The target is FlbD, a small flagellar protein from Eubacteriales. The site in question is a set of strands, their neighbouring loops and a little of a helix, with charged side chains scattered among nonpolar ones.

Target sequence: MIFLTKLDGKEFLLNELMIESVTETPDTVITLSNGHTYIVRESMKELQNKILEYNRRRRRFGRKAAADGQEPLT

Starting antibody Fv: VH: QVQLVQSGAEMKKPGSSVKVSCKASGGTFRLSRIDWVRQAPGQGLEWMGGIYINYGYPKYAEKFQGRLTITADRATNTAYMELSSLRFEDTAIYYCARLKIIDNIPIGFDYWGQGTLVTVSS VL: DIVMTQSPLSLPVTPGEPASISCRSNQSPPIINGNTYLNWYLQRPGQSPQVLIYFVSNRAPGVPDRFSGSGSGTDFTLKISRVEAEDVGVYYCMQAIPGQYTFGPGTKVDIK

Predicted complex (target, then binder):
Amino acid sequence: MIFLTKLDGKEFLLNELMIESVTETPDTVITLSNGHTYIVRESMKELQNKILEYNRRRRRFGRKAAADGQEPLT
Amino acid sequence: QVQLVQSGAEMKKPGSSVKVSCKASGGTFRLSRIDWVRQAPGQGLEWMGGIYINYGYPKYAEKFQGRLTITADRATNTAYMELSSLRFEDTAIYYCARLKIIDNIPIGFDYWGQGTLVTVSS
Amino acid sequence: DIVMTQSPLSLPVTPGEPASISCRSNQSPPIINGNTYLNWYLQRPGQSPQVLIYFVSNRAPGVPDRFSGSGSGTDFTLKISRVEAEDVGVYYCMQAIPGQYTFGPGTKVDIK
Repeated sequence: MIFLTKLDGKEFLLNELMIESVTETPDTVITLSNGHTYIVRESMKELQNKILEYNRRRRRFGRKAAADGQEPLT
Repeated sequence: QVQLVQSGAEMKKPGSSVKVSCKASGGTFRLSRIDWVRQAPGQGLEWMGGIYINYGYPKYAEKFQGRLTITADRATNTAYMELSSLRFEDTAIYYCARLKIIDNIPIGFDYWGQGTLVTVSS
Repeated sequence: DIVMTQSPLSLPVTPGEPASISCRSNQSPPIINGNTYLNWYLQRPGQSPQVLIYFVSNRAPGVPDRFSGSGSGTDFTLKISRVEAEDVGVYYCMQAIPGQYTFGPGTKVDIK
């Protein structure tokens, strides 16, 4: 899950796995696979960076679990 | 009441840069989006880009990427645009405008600054 | 590349008569949450632009009922049912497209 910012400045958490497409018109429009849409303050580049950073944290956590002989949580 | 007051006219030479300010007063400007629109003499309106004063990455029309920098100073509620590598065709009136937002939907430009004439000549 | 046109580019009018301005493009404006991102602006002589119509047909606050907007797809119309002297100026349509807002070339409305 990643934090995003609505146009009124309020944050919310989005399940990034639900994202079907992102466009800038010129505001960033996120279309989810369930048909819902969000318009956010983040640019497409900023959104991509948040997803990448979240995935890095998940991979680091998964590597720690695998290194300890534990099944990866993700 | 929202007011947008821009810096004064500028005379510039080709290859130089210009920085135009847009001071916002009245209303809640921490959440405001300020965009820039220019108008060359005898021509129509051209959207350039915009920024949220308190936070966020600026947005740029593709034509201006690489030459245009939009910034903001939250402490003074002021947005800035800087256009570099000026050419004769950059002679225009540069407007700032507030993008009105209702229920997280961008509606359109409801308040405009008075405009700043930038003349590029030898 | 987006190509937006307005017709006519110059519209001489007689006060009290209707006027109609067309806006067309090679790309339809996006429809997001049921809103079609096409607006109309008026720039009176010597003034900054002002919004008249947002989302095809919604009059902005304080805009008289004589102004109306319609259309869909790539073809949109602004109508003035009875032109008044204060309606002189240049009318621009504007739409959102991927990456930017784009204005039409403008229609100059002037008294005959």

The structures and the effect of every replacement are computed predictions, not measurements. Antibody residues carry H: or L: for the heavy or light chain and are numbered sequentially along each, rather than by an antibody scheme. Residues without a prefix belong to FlbD. Each variant is built from and compared with the working design, the best one so far.

## Variant 1: two tryptophans

H:p.Asn104Trp replaces a CDR-H3 asparagine that rests against Lys6 and Asp8 and hydrogen bonds to the backbone of Leu7 and Asp8. L:p.Tyr101Trp replaces a CDR-L3 tyrosine that touches Pro26 and hydrogen bonds to Asp27.

Evaluated for predicted binding, the pair gets a strongly unfavorable call. No reliable pose emerges, perhaps because the bulky rings cannot reproduce those polar contacts. The starting design stays.

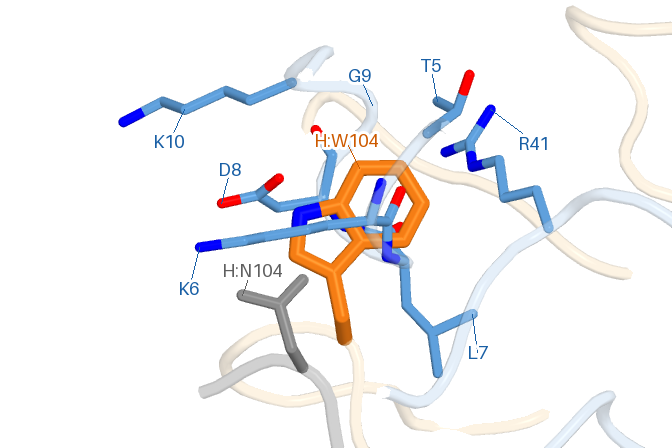
H:p.Asn104Trp overlaid on the earlier pose near Lys6, Leu7 and Asp8, with the old side chain gray, the new one orange and target residues blue. Throughout, dashed lines are the polar contacts of just the one model drawn; some don't hold up in repeat predictions, and the text doesn't count them.

## Variant 2: two backbone contacts

H:p.Leu31Tyr in CDR-H1 comes with L:p.Gly99Glu in CDR-L3. The leucine's backbone hydrogen bonds to Arg41, and the glycine's to the backbone of Glu24.

The predicted outcome for engagement of FlbD is a loss, so neither is kept. The antibody's placement is uncertain. A glutamate might repel Glu24, but the tyrosine could equally be responsible.

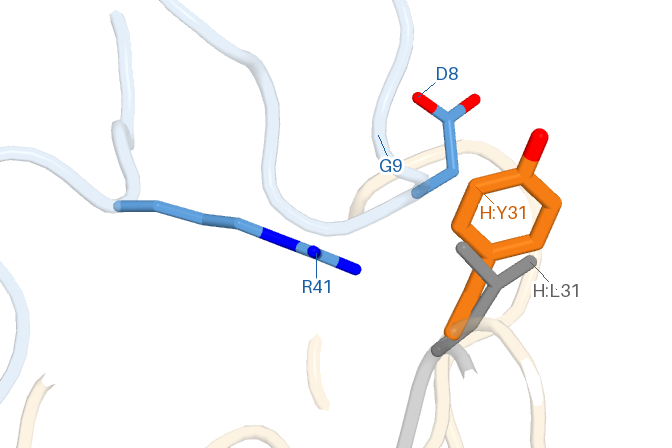
H:p.Leu31Tyr with Asp8, Gly9 and Arg41.

## Variant 3: asparagine in CDR-H1

H:p.Leu31Asn, on its own, puts a small amide on the same backbone that bonds to Arg41.

What it does, basically, is leave modelled binding about as it was, and it is not adopted. The Arg41 bond survives and a hydrogen bond to the Asp8 backbone appears. Losses elsewhere may offset this: H:Pro106 leaves Asp27 and Ile39, and L:Tyr101 stops bonding to Asp27.

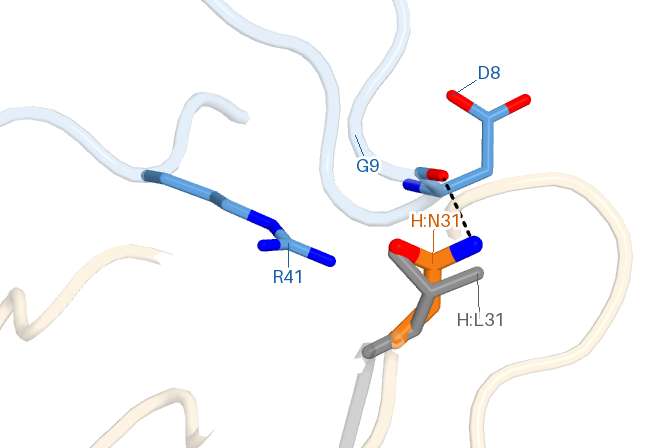
H:p.Leu31Asn beside Asp8, Gly9 and Arg41.

## Variant 4: aspartate in CDR-H2

H:p.Tyr55Asp replaces a tyrosine that only grazes Arg41 and Glu46.

The predicted interaction benefits greatly, and this becomes the working design. The aspartate sits against Arg41 and forms a salt bridge with it, while H:Tyr57 gains a hydrogen bond to Thr5. Giving the arginine an opposite charge apparently outweighs the cost to H:Lys59, which loses its Glu24 salt bridge and its Pro26 contacts.

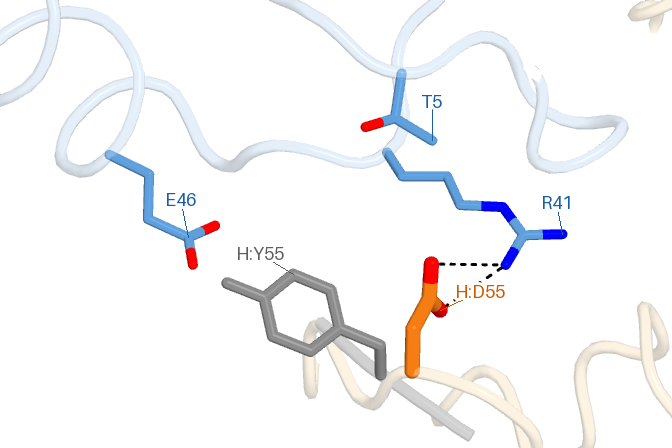
H:p.Tyr55Asp with Thr5, Arg41 and Glu46.

## Variant 5: two arginines and an amide

H:p.Tyr52Arg and H:p.Asp55Asn change two CDR-H2 residues lying against Arg41, one of them its salt bridge partner. L:p.Pro98Arg changes a CDR-L3 proline at the fringe of Glu24 and Thr25.

The call on computed binding is strongly unfavorable, and the set is dropped. There is no dependable pose to inspect, but all three add net positive charge, which probably suits the area around Arg41 poorly.

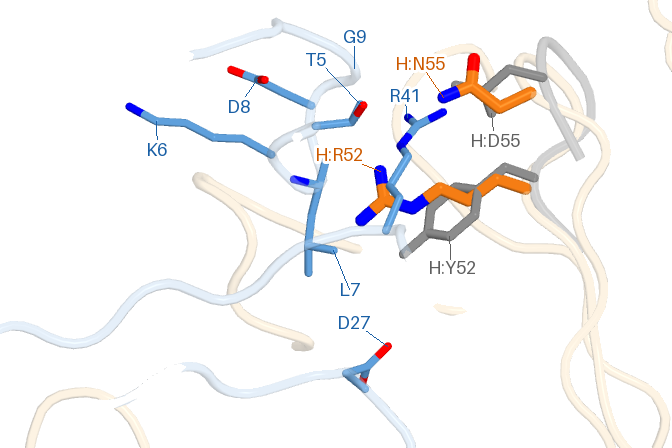
H:p.Tyr52Arg and H:p.Asp55Asn overlaid on the earlier pose, with Leu7, Asp27 and Arg41.

## Variant 6: branched side chains in CDR-L3

L:p.Pro98Thr changes that same peripheral proline, while L:p.Tyr101Ile replaces the tyrosine that meets Pro26 and bonds to Asp27.

The expected outcome for engagement is a large loss, leaving the working design unchanged. The complex is not placed reliably. Isoleucine has neither the ring nor the hydroxyl of tyrosine, a plausible cause, though the threonine may contribute.

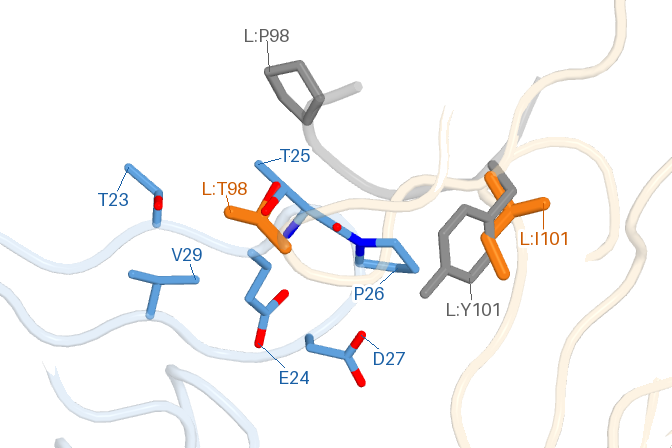
L:p.Pro98Thr and L:p.Tyr101Ile overlaid on the earlier pose, along Glu24 through Asp27.

## Variant 7: serine in CDR-L1

L:p.Tyr37Ser shrinks a residue whose only contact with FlbD is a faint one with Ile39.

What this does is sharply reduce predicted binding, so the tyrosine stays. No trustworthy pose results, and the faint contact does not explain the drop. The ring may support neighbouring antibody loops.

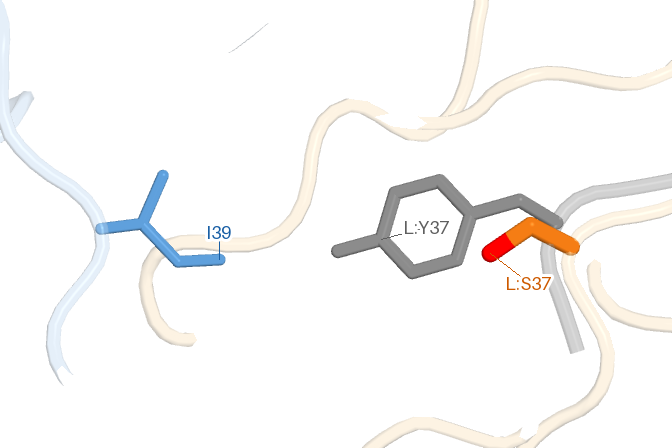
L:p.Tyr37Ser overlaid on the earlier pose, near Ile39.

## Variant 8: a hydroxyl and a proline

H:p.Tyr57Phe takes the hydroxyl off a CDR-H2 tyrosine that hydrogen bonds to Thr5 and Glu42 and lies against Arg41, Glu42 and Glu46. L:p.Pro98Asn replaces the proline skimming Glu24 and Thr25.

The modelled interaction benefits, and both enter the working design. The phenylalanine keeps the packing without the hydrogen bonds. L:Asn98 bonds backbone to backbone with Glu24, as L:Ile97 and L:Gly99 now do with Thr25. H:Lys59 returns to Pro26, while L:Pro30 leaves Thr25 and L:Tyr101 loses its Asp27 bond.

Proline is rigid and lacks a backbone NH, so removing it may let CDR-L3 pair more fully with FlbD. Still, neither replacement is tested alone.

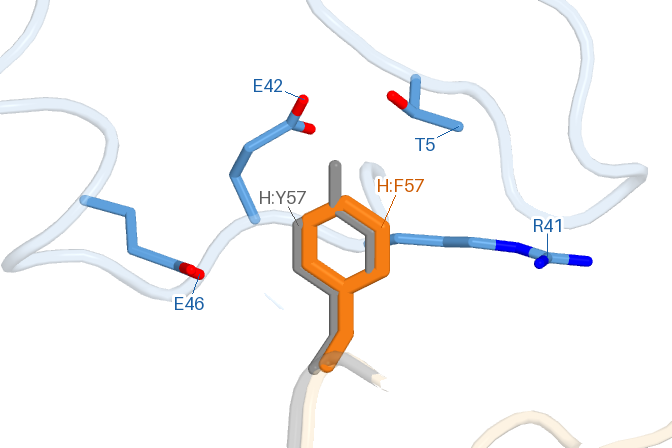
H:p.Tyr57Phe with Thr5, Arg41, Glu42 and Glu46.

## Variant 9: three loops at once

H:p.Lys59Tyr changes the CDR-H2 lysine on Pro26, and H:p.Pro106Val the CDR-H3 proline on Leu7 and Asp27. L:p.Tyr37Ser removes a ring that now rests on Thr25.

Assessed for expected binding, the trio is strongly unfavorable and is discarded. The pose is unresolved. The serine, already costly alone, could be sufficient cause, so we learn little about the other two.

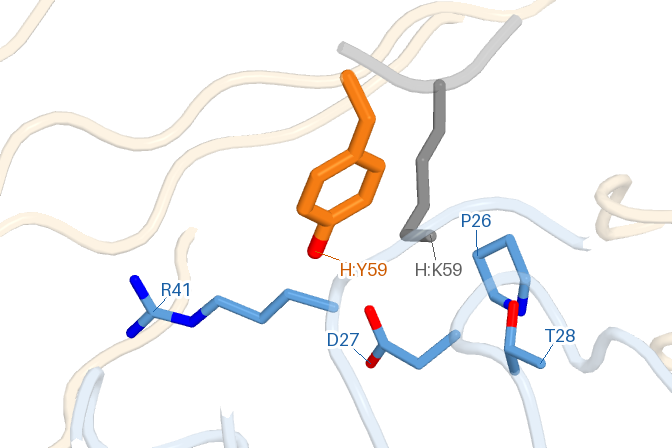
H:p.Lys59Tyr near Pro26, Asp27 and Thr28.

## Variant 10: glutamine in, glutamine out

H:p.Phe57Gln replaces the ring spanning Arg41, Glu42 and Glu46. L:p.Gln100His changes a CDR-L3 residue whose backbone bonds to that of Thr25.

The outcome for computed engagement is a large loss, and neither is kept. H:Gln57 merely brushes Glu46, and L:His100 hardly reaches Thr25 and Pro26. L:Gly99 loses its Thr25 bond and H:Asn104 its packing against Asp8. Both patches seem to loosen, beyond what gains such as a hydrogen bond from H:Tyr52 to Asp27 can repay.

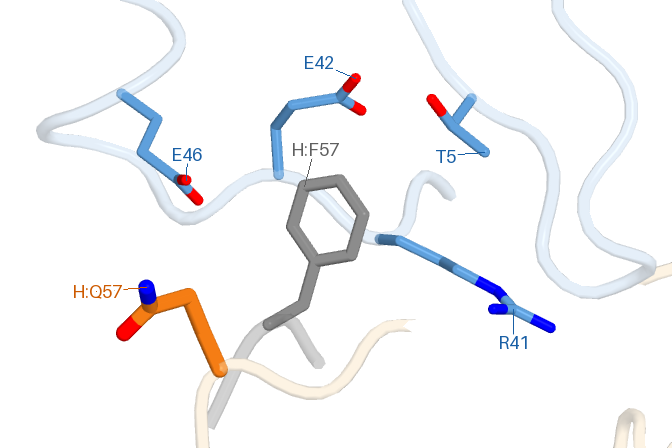
H:p.Phe57Gln with Arg41, Glu42 and Glu46.

## Variant 11: histidine in CDR-H3

H:p.Asn104His singles out the asparagine that touches Lys6 and Asp8 and bonds to the backbone of Leu7 and Asp8.

Basically, this cuts predicted binding steeply, and the asparagine stays. Histidine keeps the packing but loses the hydrogen bonds, while L:Ile32 gains contact with Ile39. The amide's reach and geometry probably matter here, so being polar is not enough.

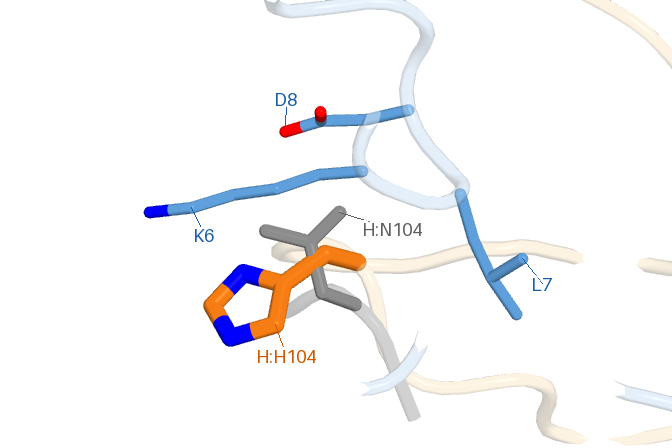
H:p.Asn104His beside Lys6, Leu7 and Asp8.

## Variant 12: two reversions and a glycine

H:p.Asp55Tyr and L:p.Asn98Pro restore starting residues in place of the Arg41 salt bridge partner and a Glu24 backbone partner. L:p.Ala96Gly trims a CDR-L3 alanine touching Thr25.

The predicted interaction suffers badly, and the working design stands. No clear pose forms. Undoing the aspartate likely explains part of this, and the other two may unsettle CDR-L3.

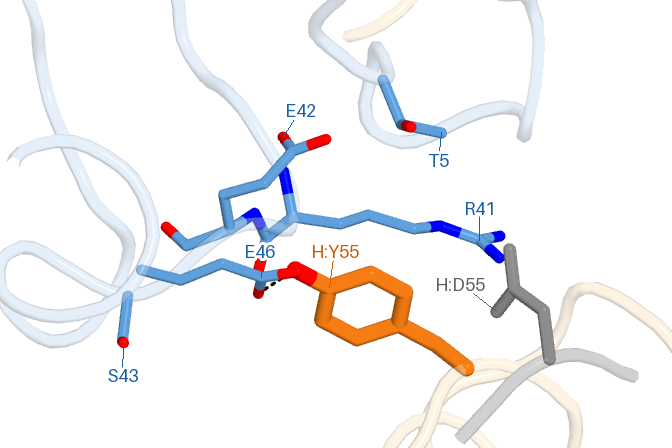
H:p.Asp55Tyr with Arg41, Glu42 and Glu46.

## Variant 13: phenylalanine and serine

H:p.Tyr52Phe alters a ring lying against Arg41, and L:p.Asn98Ser shortens the asparagine paired with the Glu24 backbone.

The call on modelled binding is unfavorable, so the pair is set aside. H:Phe52 still meets Arg41, but L:Ser98 scarcely contacts Glu24, and L:Ile97, L:Gly99 and L:Gln100 lose their backbone bonds to Thr25. That unzipping is the likelier cause, despite recovered contacts at H:Lys59, L:Pro30 and L:Tyr101. Simply avoiding proline at L:98 may not suffice.

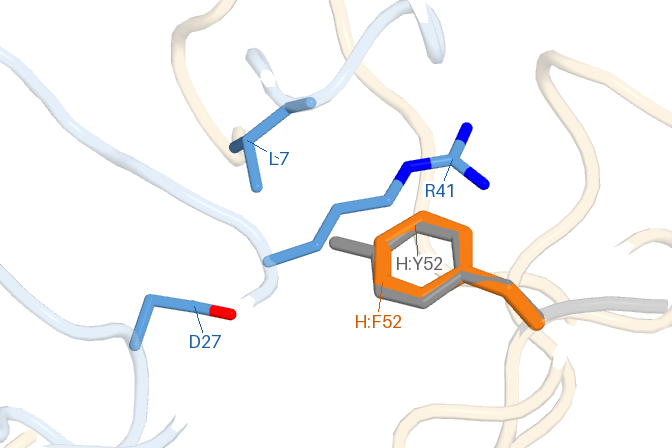
H:p.Tyr52Phe with Leu7, Asp27 and Arg41.

## Variant 14: larger residues in CDR-L3

L:p.Ala96Leu, L:p.Asn98Arg and L:p.Gly99Tyr arrive together. The alanine touches Thr25, the asparagine pairs with the Glu24 backbone, and the glycine with the backbone of both.

The predicted outcome for engagement is a large loss, and none carries forward. With no settled pose, crowding of this close-fitting loop is only a reasonable guess.

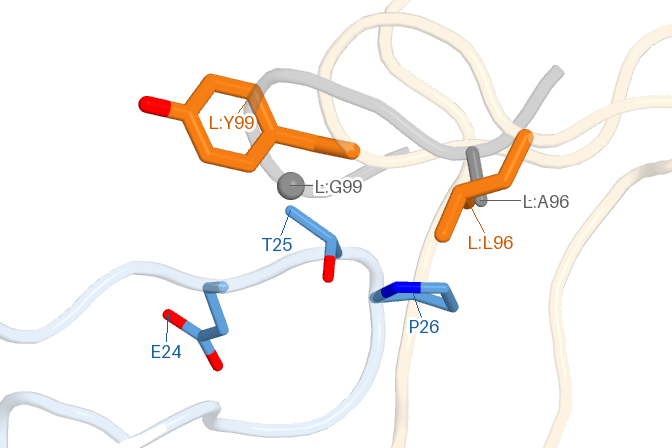
L:p.Gly99Tyr and L:p.Ala96Leu near Glu24, Thr25 and Pro26.

## Variant 15: two repeats and an alanine

H:p.Leu31Asn and H:p.Tyr52Phe revisit positions that contact Arg41, by a backbone hydrogen bond and by packing respectively. L:p.Ile97Ala shrinks a CDR-L3 residue paired with the Thr25 backbone.

What the combination does is boost predicted binding, and it becomes the working design. H:Asn31 now rests on Asp8 instead of bonding to Arg41. H:Phe52 and L:Ala97 keep their predecessors' contacts, and H:Lys59 gains a hydrogen bond to the Pro26 backbone. Unlike in variant 13, the CDR-L3 pairing survives, but these modest shifts do not reveal which replacement helps.

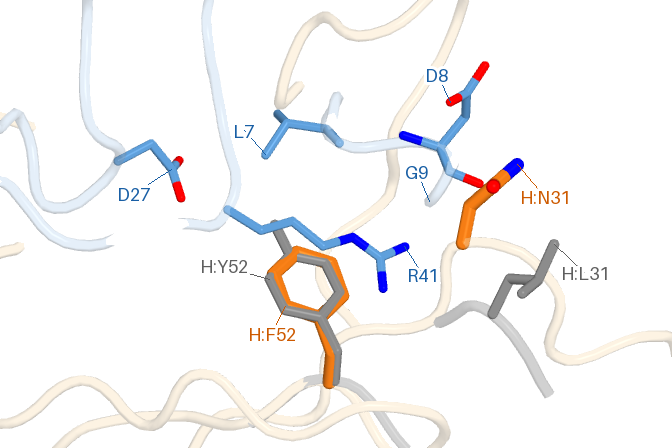
H:p.Leu31Asn and H:p.Tyr52Phe with Asp8, Asp27 and Arg41.

## What FlbD wants from a binder

Variant 15 is the best design overall, predicted to bind far better than the start and with a confidently modelled interface. It carries H:p.Leu31Asn, H:p.Tyr52Phe, H:p.Tyr55Asp, H:p.Tyr57Phe, L:p.Ile97Ala and L:p.Pro98Asn.

Final sequences: VH: QVQLVQSGAEMKKPGSSVKVSCKASGGTFRNSRIDWVRQAPGQGLEWMGGIFINDGFPKYAEKFQGRLTITADRATNTAYMELSSLRFEDTAIYYCARLKIIDNIPIGFDYWGQGTLVTVSS VL: DIVMTQSPLSLPVTPGEPASISCRSNQSPPIINGNTYLNWYLQRPGQSPQVLIYFVSNRAPGVPDRFSGSGSGTDFTLKISRVEAEDVGVYYCMQAANGQYTFGPGTKVDIK

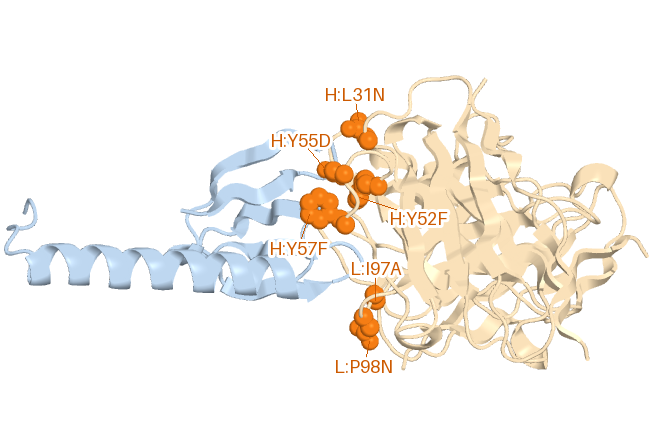
The final complex, with FlbD pale blue, the antibody pale orange and side chains that differ from the start as orange spheres.

Around Arg41, the predictions favor a negative charge at H:55, flanked by aromatic rings at H:52 and H:57. At the Leu7 and Asp8 backbone, they favor asparagine at H:104. Along Glu24 and Thr25, they favor a CDR-L3 that pairs backbone to backbone, with alanines at L:96 and L:97, asparagine at L:98, glycine at L:99 and glutamine at L:100. Tyrosine is worth keeping at L:37, and probably at L:101. H:Arg33, salt bridged to Asp27, and H:Trp47, against Pro26, also line the interface but are never varied.

The predictions argue most directly against histidine at H:104 and serine at L:37. On the weaker evidence of combined replacements, they also discourage added positive charge near Arg41, loss of the ring at H:57 and extra bulk in CDR-L3.